The target was a DUF4291 domain-containing protein, or possibly one domain of it, with the sequence: MKEQTIRAVYDDDTIIVYQAFNKNIAESAVNNQTFISPPFKKERMTWIKPSFLWMMYRSGWATKENQENILAIKIKRSGFEWAIKNSCLSHFDDSIHVSHDDWRERLQKSPVRIQWDPEKDIFLNPLNYRSIQIGLSGIAVEQYITDWIISIDNITEYCKQIHQLISENKINQATLLLPDEKEYY

The starting binder was a nanobody (VHH) with the sequence: QVQLVESGGGLVQPGGSLRLSCAASGFTGRILAMGWYRQAPGKQRELVARFRPYGGPKYADSVKGRFTISGDNAKNTVYLQMNSLKPEDTAVYYCNALIRESVEDLSVYDYWGQGTQVTVSS

Computed backbone of the complex, before any changes:
Amino acid sequence: MKEQTIRAVYDDDTIIVYQAFNKNIAESAVNNQTFISPPFKKERMTWIKPSFLWMMYRSGWATKENQENILAIKIKRSGFEWAIKNSCLSHFDDSIHVSHDDWRERLQKSPVRIQWDPEKDIFLNPLNYRSIQIGLSGIAVEQYITDWIISIDNITEYCKQIHQLISENKINQATLLLPDEKEYY
Amino acid sequence: QVQLVESGGGLVQPGGSLRLSCAASGFTGRILAMGWYRQAPGKQRELVARFRPYGGPKYADSVKGRFTISGDNAKNTVYLQMNSLKPEDTAVYYCNALIRESVEDLSVYDYWGQGTQVTVSS
Repeated sequence: MKEQTIRAVYDDDTIIVYQAFNKNIAESAVNNQTFISPPFKKERMTWIKPSFLWMMYRSGWATKENQENILAIKIKRSGFEWAIKNSCLSHFDDSIHVSHDDWRERLQKSPVRIQWDPEKDIFLNPLNYRSIQIGLSGIAVEQYITDWIISIDNITEYCKQIHQLISENKINQATLLLPDEKEYY
Repeated sequence: QVQLVESGGGLVQPGGSLRLSCAASGFTGRILAMGWYRQAPGKQRELVARFRPYGGPKYADSVKGRFTISGDNAKNTVYLQMNSLKPEDTAVYYCNALIRESVEDLSVYDYWGQGTQVTVSS
């Protein structure tokens, strides 16, 4: 079983999470320093990820449709920790859940889902430990956009620069530019 | 032509403070990373601190808690605030930057400043 490890850029009060969007949503979010509906869709579950390389894997280094803009979103640690505390696994796990019905009831009541997927190295190869994805819905989305967000930066050009260095086999320079993620406790 | 200019060095007593700055010019692109290395007489150049706009700062263990690196994107300048200085901090401090010279070309290059002397002596 691969180890579940949260790695992030954080300090005492804040943590960085990532999302990828099309241009309309990303520009609105940066200009307003939060997500505004429209174009943001508050009714949909929205997923935040503290892993930069997982975000690069998911978005294909910002090349996939509707994921052409990568946002680095600084949020309050209190919000991140609230999300974890109020979460339910997105899949049934008989080592954790009493029954399938118990899990389904928790899932329906929980405003937050978590999913553990393989972490990625700089070449997007899977590692033997996992990174977390956090799905926010309902009240969690409302708290996210009204209370948790401290700042939003569009980092798409930074992501493209790292990708270019990797493609040129300049791995030391690419590594220098990667976020300094550490274990989150 | 790309230039890195360091300033702010000098002589200071142990326990004192200095603030170094490094200004980059001569390019139309942007700075991807900027930092400080130091070299004492007879020793190899070592990393002191590195600033990245999106990747967070990084420090050598010997300076953590005493030195703070920060940047001013509008001026293409980074600062190293050095507090609680010790005689072992005596060295020539060199600015280093990884720079993308133009917006159209993703090629990047390392540049080095000429160095600024920091002397910590009682």

The site comprised a helical surface of the target, including Y158, Q161, L165, L176 and L177, and the adjoining loop from L178 to D180. Of the nanobody's binding loops, CDR2 lay against target Y158 and the stretch from L176 to D180, while CDR1 and CDR3 met the helices around target Q161 and L177. Residues were numbered sequentially along each chain, without an antibody numbering scheme.

All structures were predicted, and each binding outcome was computed from them rather than measured. Each candidate was built from and compared with the baseline, the best design up to that point.

## Candidate 1: positions 98 and 100

The first candidate combined L to N at position 98 with R to T at position 100, both in CDR3. L98 had rested against target Q173 and L177, and R100 had formed a salt bridge with target E157. The pair was predicted to bind more weakly. No reliable binding pose emerged, so the loss of nonpolar contact or charge pairing was only a possible explanation.

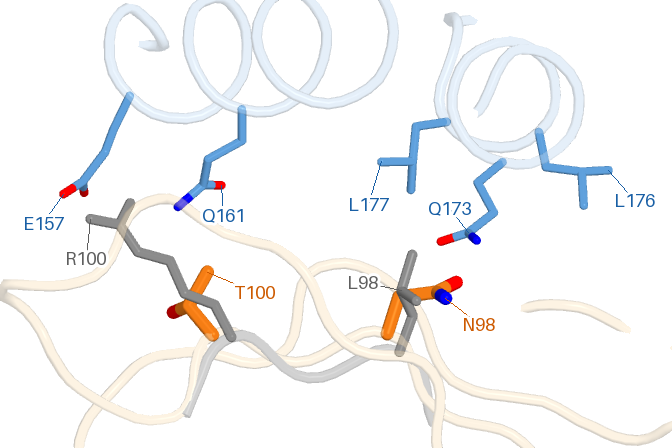
L to N at position 98 and R to T at position 100, with old side chains gray, new ones orange and target residues, including E157, Q173 and L177, blue. In every panel, a dashed line is a polar contact in that particular model; the discussion ignores those that don't recur across predictions.

## Candidate 2: positions 33, 54 and 100

The mutations were A to P at position 33, Y to T at position 54 and R to Q at position 100. A33 had grazed target L176 and L177, Y54 had covered target D153, I155 and Y158, and R100 had paired with target E157. This candidate came out behind in the prediction, and its placement was uncertain. Proline may have strained CDR1, or threonine may have been too small to replace the ring.

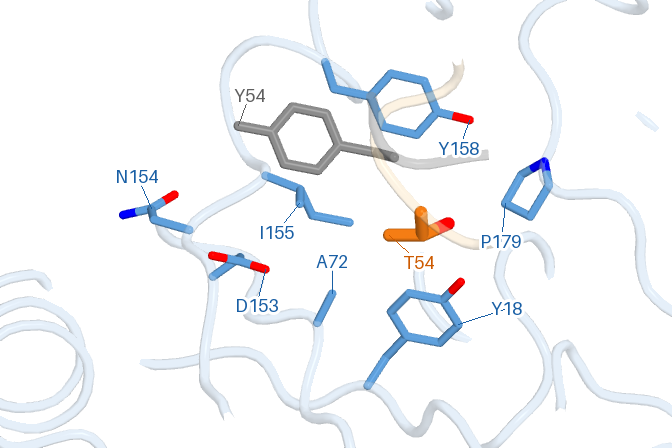
Y to T at position 54, beside target D153, I155 and Y158.

## Candidate 3: positions 30, 52 and 100

Three arginines changed: R to S at position 30, R to I at position 52 and R to H at position 100. R30 had brushed target E157, the partner of R100. R52 had hydrogen-bonded to the target backbone at L176 and L178 and formed a salt bridge with D180. The result was a poorer predicted binder, with no dependable pose. Isoleucine could not supply the polar bonds of R52, a plausible cause that was not isolated.

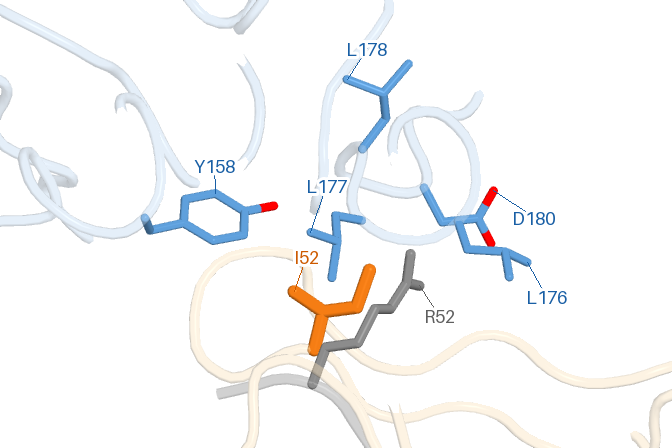
R to I at position 52, near target L176, L178 and D180.

## Candidate 4: position 32

The sole mutation was L to N at position 32, where the CDR1 leucine had leaned on target Q161 and L177. It was predicted to diminish binding. The new contacts could not be assigned, but the starting interface may have depended on this nonpolar side chain.

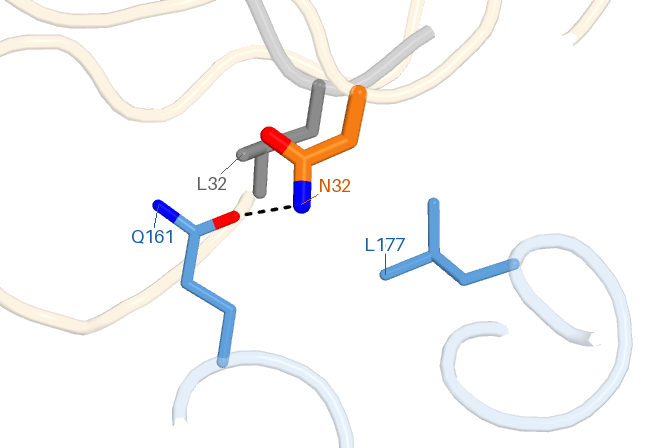
L to N at position 32, with target Q161 and L177.

## Candidate 5: positions 55 and 98

G to H at position 55 accompanied L to H at position 98. The backbone of G55 had hydrogen-bonded to that of target D180, and L98 had contacted target Q173 and L177. The candidate came out behind in the prediction, leaving the starting design as the baseline. Without a trustworthy pose, the cause remained unclear.

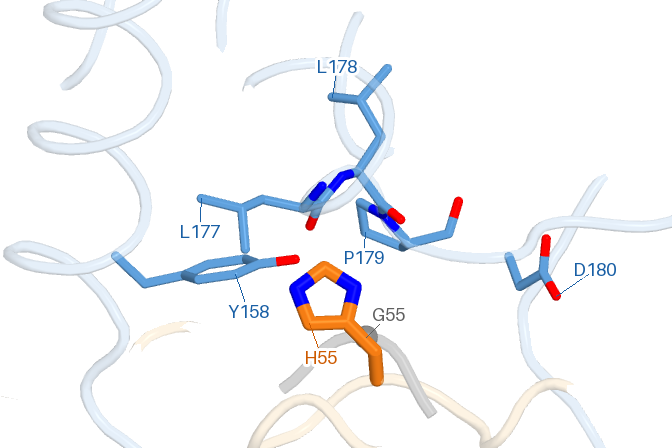
G to H at position 55, overlaid on the earlier design's pose near target Y158, P179 and D180.

## Candidate 6: positions 30, 53 and 55

Next came R to S at position 30, P to R at position 53 and G to W at position 55. R30 had brushed target E157, P53 had lacked a steady partner, and G55 had bonded to the backbone of target D180. The candidate was predicted to bind far more tightly and became the baseline.

W55 spread across target V9, F52, Y158, L178 and P179, whereas R53 only grazed target Y158 and S30 had no stable contact. Binder L32 gained contact with target Y158, R52 with target L176, and K58 formed a salt bridge with target D180, although the backbone of L106 lost its bond to target Q161. Burial of the broad indole ring against nonpolar surface probably drove the gain, but it was not tested alone.

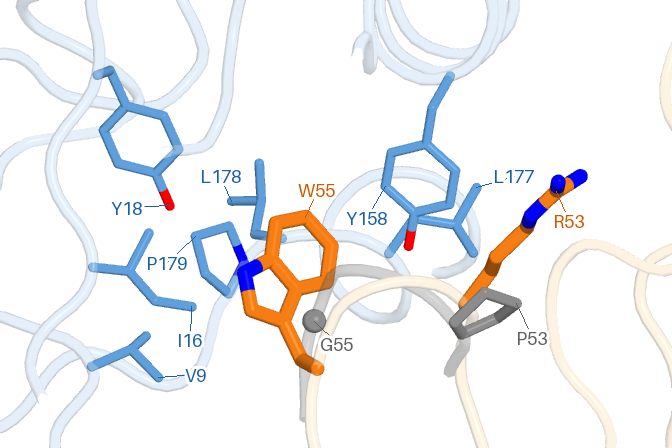
G to W at position 55 and P to R at position 53, with target V9, Y158, L178 and P179.

## Candidate 7: position 50

R to S at position 50 shortened a CDR2 side chain that had lain against target L176. It was predicted to boost binding and was carried forward. Serine still contacted target L176, while binder L106 gained target K160 and Y54 lost target D153. A small, uncharged residue may have fitted more comfortably beside the target leucine.

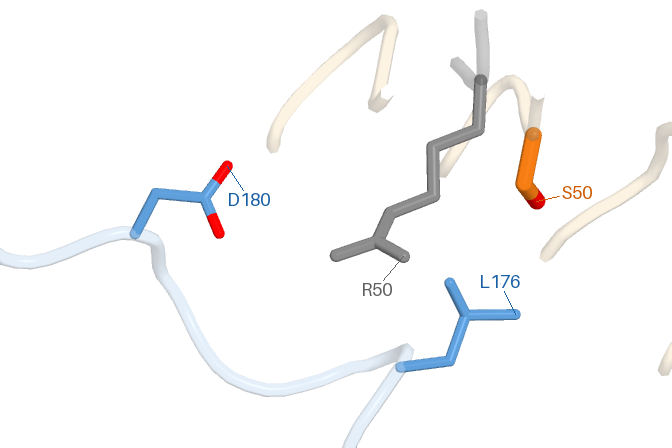
R to S at position 50, near target L176 and D180.

## Candidate 8: position 52

R to H at position 52 replaced the arginine that had bonded to the target backbone at L176 and L178 and paired with D180. This was a far poorer predicted binder. Histidine kept the bond to target L176 and touched L176 and L177, but lacked the links to L178 and D180. Binder L98 gained target L176, while S50 lost it and K58 lost its salt bridge. Arginine's reach and positive charge both seemed to matter.

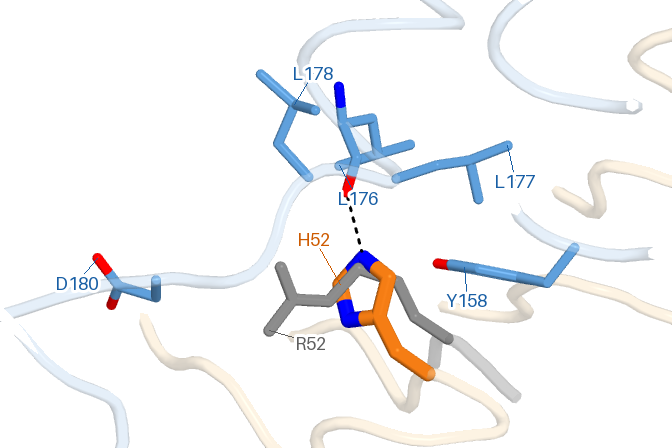
R to H at position 52, facing target L176, L178 and D180.

## Candidate 9: positions 55 and 106

W to E at position 55 was paired with L to H at position 106. In this baseline, W55 had covered target Y18, Y158, L178 and P179 and bonded to the L177 backbone, while L106 had met target E157 and K160. The candidate came out far behind in the prediction. E55 retained only target P179, H106 made just glancing contacts, and L32 lost target Y158. A charged carboxylate probably suited the largely nonpolar patch poorly.

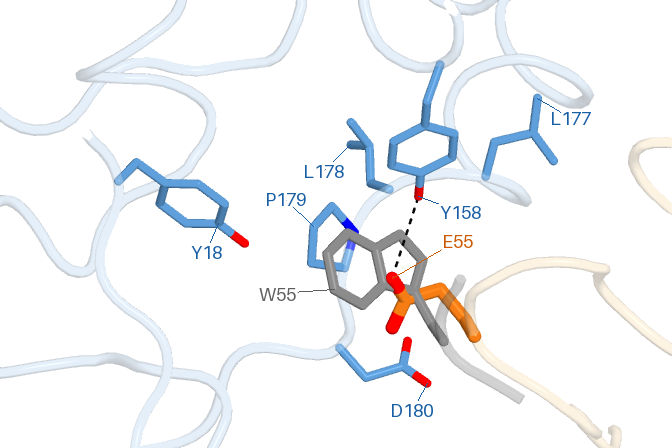
W to E at position 55, among target Y18, Y158, L178 and P179.

## Candidate 10: positions 100 and 109

CDR3 received R to Y at position 100 and Y to K at position 109. R100 had paired with target E157, and Y109 had skimmed target K170. Predicted binding was essentially unchanged, and the baseline stood. Y100 hydrogen-bonded to target E157 and rested on Q161, while K109 had no lasting contact. The salt bridge therefore appeared replaceable.

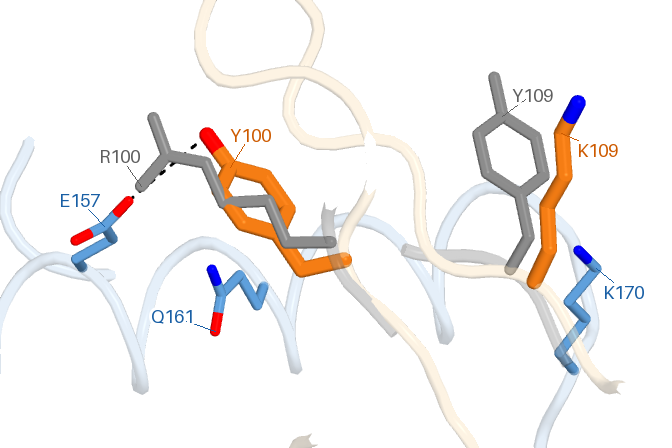
R to Y at position 100 and Y to K at position 109, with target E157, Q161 and K170.

## Candidate 11: positions 32 and 100

This candidate joined L to N at position 32 with R to H at position 100. L32 had touched target Y158, Q161 and L177, and R100 had paired with target E157. It was a better predicted binder and became the baseline.

N32 and H100 both hydrogen-bonded to target Q161, and N32 still lay against target Y158 and L177. Binder R53 settled against target Y158, W55 against target F52, and L106 against target Q164. Polar partners probably suited the amide of target Q161. Because the same asparagine had diminished predicted binding in candidate 4, its value seemed to depend on H100, the remodelled CDR2 or both.

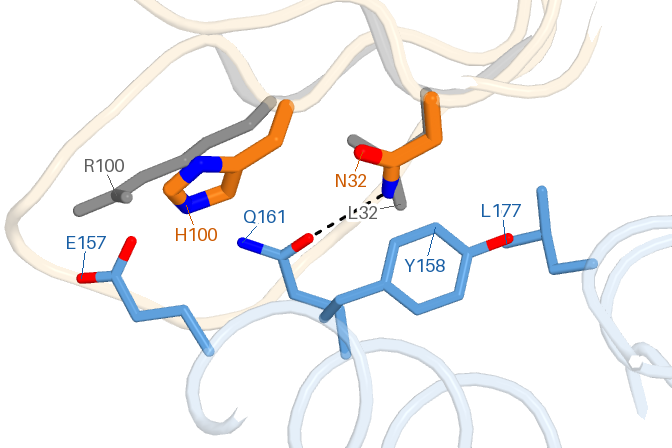
L to N at position 32 and R to H at position 100, around target E157, Y158, Q161 and L177.

## Candidate 12: positions 55 and 106

The mutations were W to L at position 55 and L to T at position 106. W55 had contacted target I16, Y18, F52, Y158, L178 and P179, with hydrogen bonds to Y158 and the L177 backbone. L106 had rested on target K160 and Q164. The candidate was predicted to bind far more weakly. L55 reached only target Y158, L177 and P179, T106 made faint contact, and R52 lost its bond to target L178. Hydrophobicity alone apparently could not replace tryptophan, although threonine may have contributed.

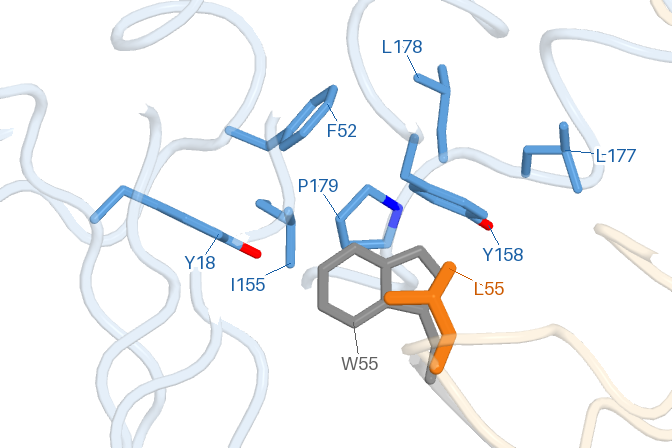
W to L at position 55, beside target Y18, F52, Y158 and P179.

## Candidate 13: positions 50, 52 and 54

CDR2 received S to K at position 50, R to Y at position 52 and Y to K at position 54. S50 had touched target L176, R52 had held target L176, L178 and D180, and Y54 had covered target D153, I155 and Y158. The prediction put this candidate far behind and gave no credible pose. Replacing these neighbouring contacts together may have unseated the loop.

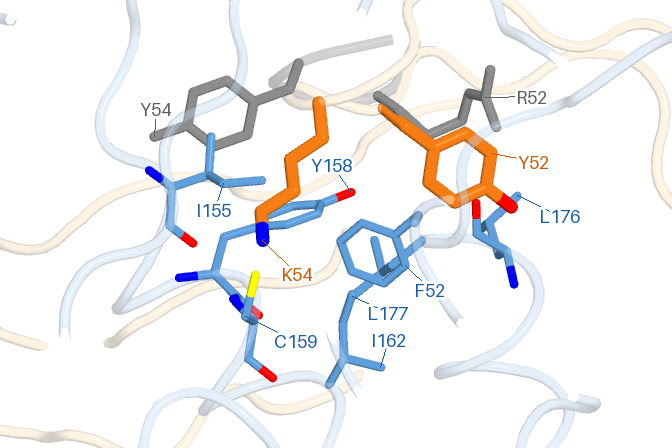
Y to K at position 54 and R to Y at position 52, overlaid on the earlier design's pose near target I155, Y158 and L176.

## Candidate 14: positions 55, 98 and 108

W to M at position 55 came with L to I at position 98 and V to S at position 108. W55 had occupied the patch around target Y158, L98 had met target Q173 and L177, and V108 had met target Q161 and L165. The set was predicted to diminish binding. I98 and S108 kept those partners, but M55 retained only target Y158 and P179. Binder N32 lost target L177, H100 its hydrogen bond, and L106 target Q164. The missing indole was the likeliest cause.

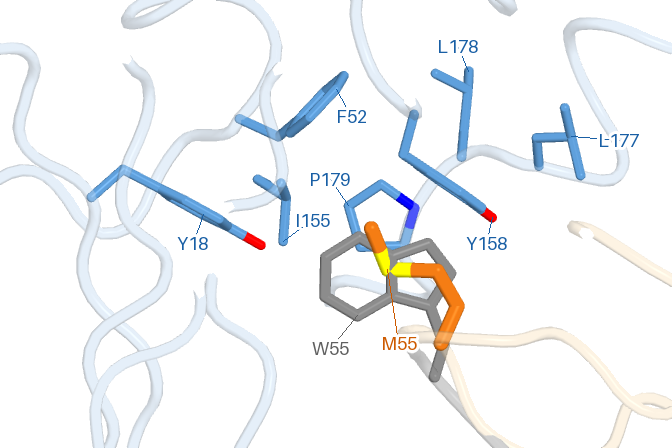
W to M at position 55, with target Y18, F52, Y158 and P179.

## Candidate 15: positions 32, 54 and 98

This candidate carried N to H at position 32, Y to M at position 54 and L to R at position 98. N32 had bonded to target Q161, Y54 had lain over target D153, I155 and Y158, and L98 had touched target Q173 and L177. It was a much poorer predicted binder and could not be placed reliably. A charge beside target L177 or loss of the tyrosine ring might have been responsible.

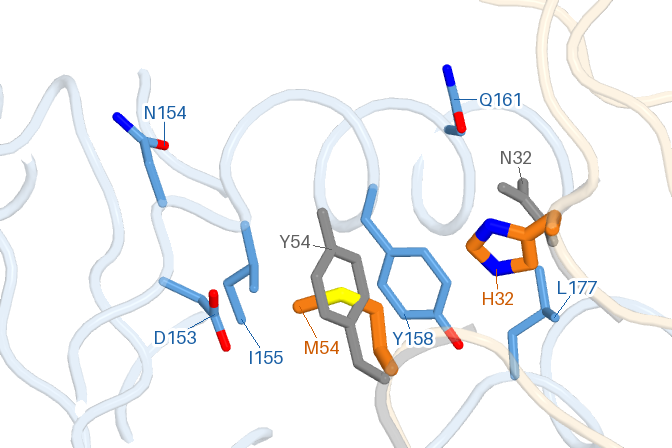
Y to M at position 54 and N to H at position 32, overlaid on the earlier design's pose near target I155, Y158 and Q161.

## Candidate 16: positions 55 and 106

W to E at position 55 was combined with L to Y at position 106. W55 had spanned the patch around target Y158, and L106 had contacted target K160 and Q164. The pair was predicted to bind far more weakly. E55 bonded to target Y158 and touched P179, and Y106 lay against target E157, K160 and Q161, but N32 and R53 lost their packing against target Y158. The resemblance to candidate 9 suggested that the shared mutation was the main cause.

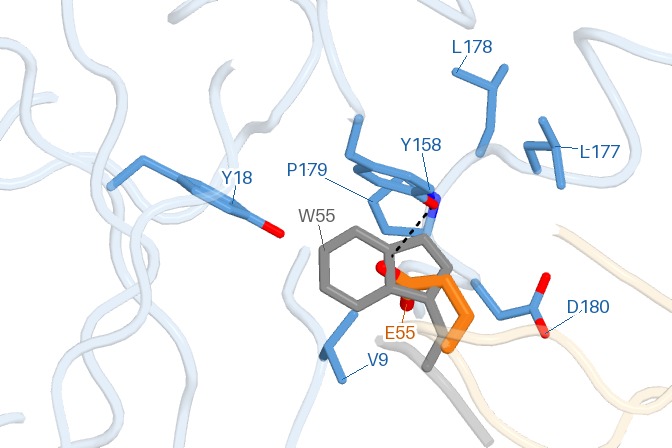
W to E at position 55, near target Y18, Y158 and P179.

## Candidate 17: positions 33 and 50

A to V at position 33 accompanied S to K at position 50. A33 had grazed target L176 and L177, and S50 had rested on target L176. The candidate came out far behind in the prediction. Both new residues kept those contacts and L98 gained target L176, but R52 lost its bond and packing there, and R53 lost its packing against target Y158. The added bulk may have displaced R52, consistent with the earlier preference for serine over arginine.

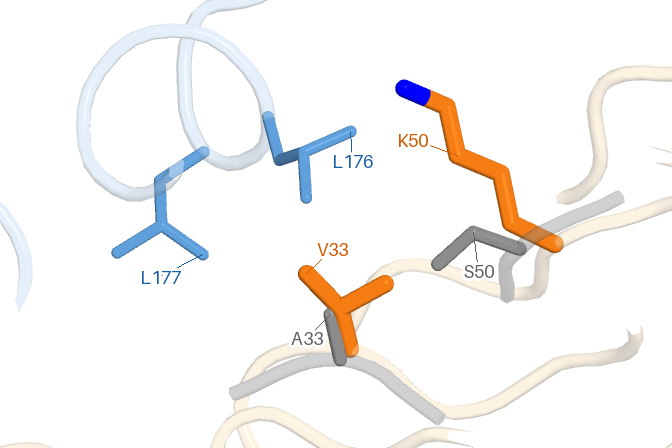
A to V at position 33 and S to K at position 50, beside target L176 and L177.

## The resulting design

Candidate 11 was the best overall and was predicted to bind far more tightly than the starting nanobody. It carried the new residues S30, N32, S50, R53, W55 and H100 in the sequence: QVQLVESGGGLVQPGGSLRLSCAASGFTGSINAMGWYRQAPGKQRELVASFRRYWGPKYADSVKGRFTISGDNAKNTVYLQMNSLKPEDTAVYYCNALIHESVEDLSVYDYWGQGTQVTVSS

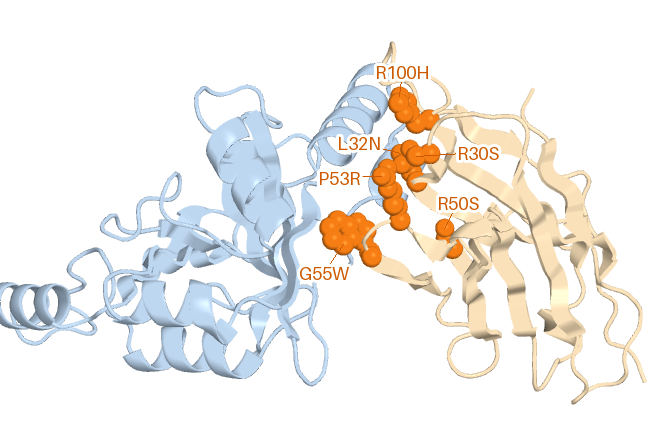
The final complex, with the target pale blue, the binder pale orange and side chains that differ from the start as orange spheres.

The predictions favored an interface anchored by CDR2. Position 55 was best served by tryptophan, whose broad ring covered the patch around target F52, Y158 and P179 while also hydrogen-bonding. Position 52 called for arginine, long and positive enough to engage both the target backbone and D180. A small residue was preferred at position 50, and in this setting N32 and H100 together suited target Q161. Binder Y54, L98, L106 and V108 supplied surrounding packing, and K58 and D110 added polar links to target D180 and Q173, respectively, though none was tested alone.

The predictions disfavored smaller or acidic replacements for W55, replacement of R52, and long, positively charged side chains at position 50.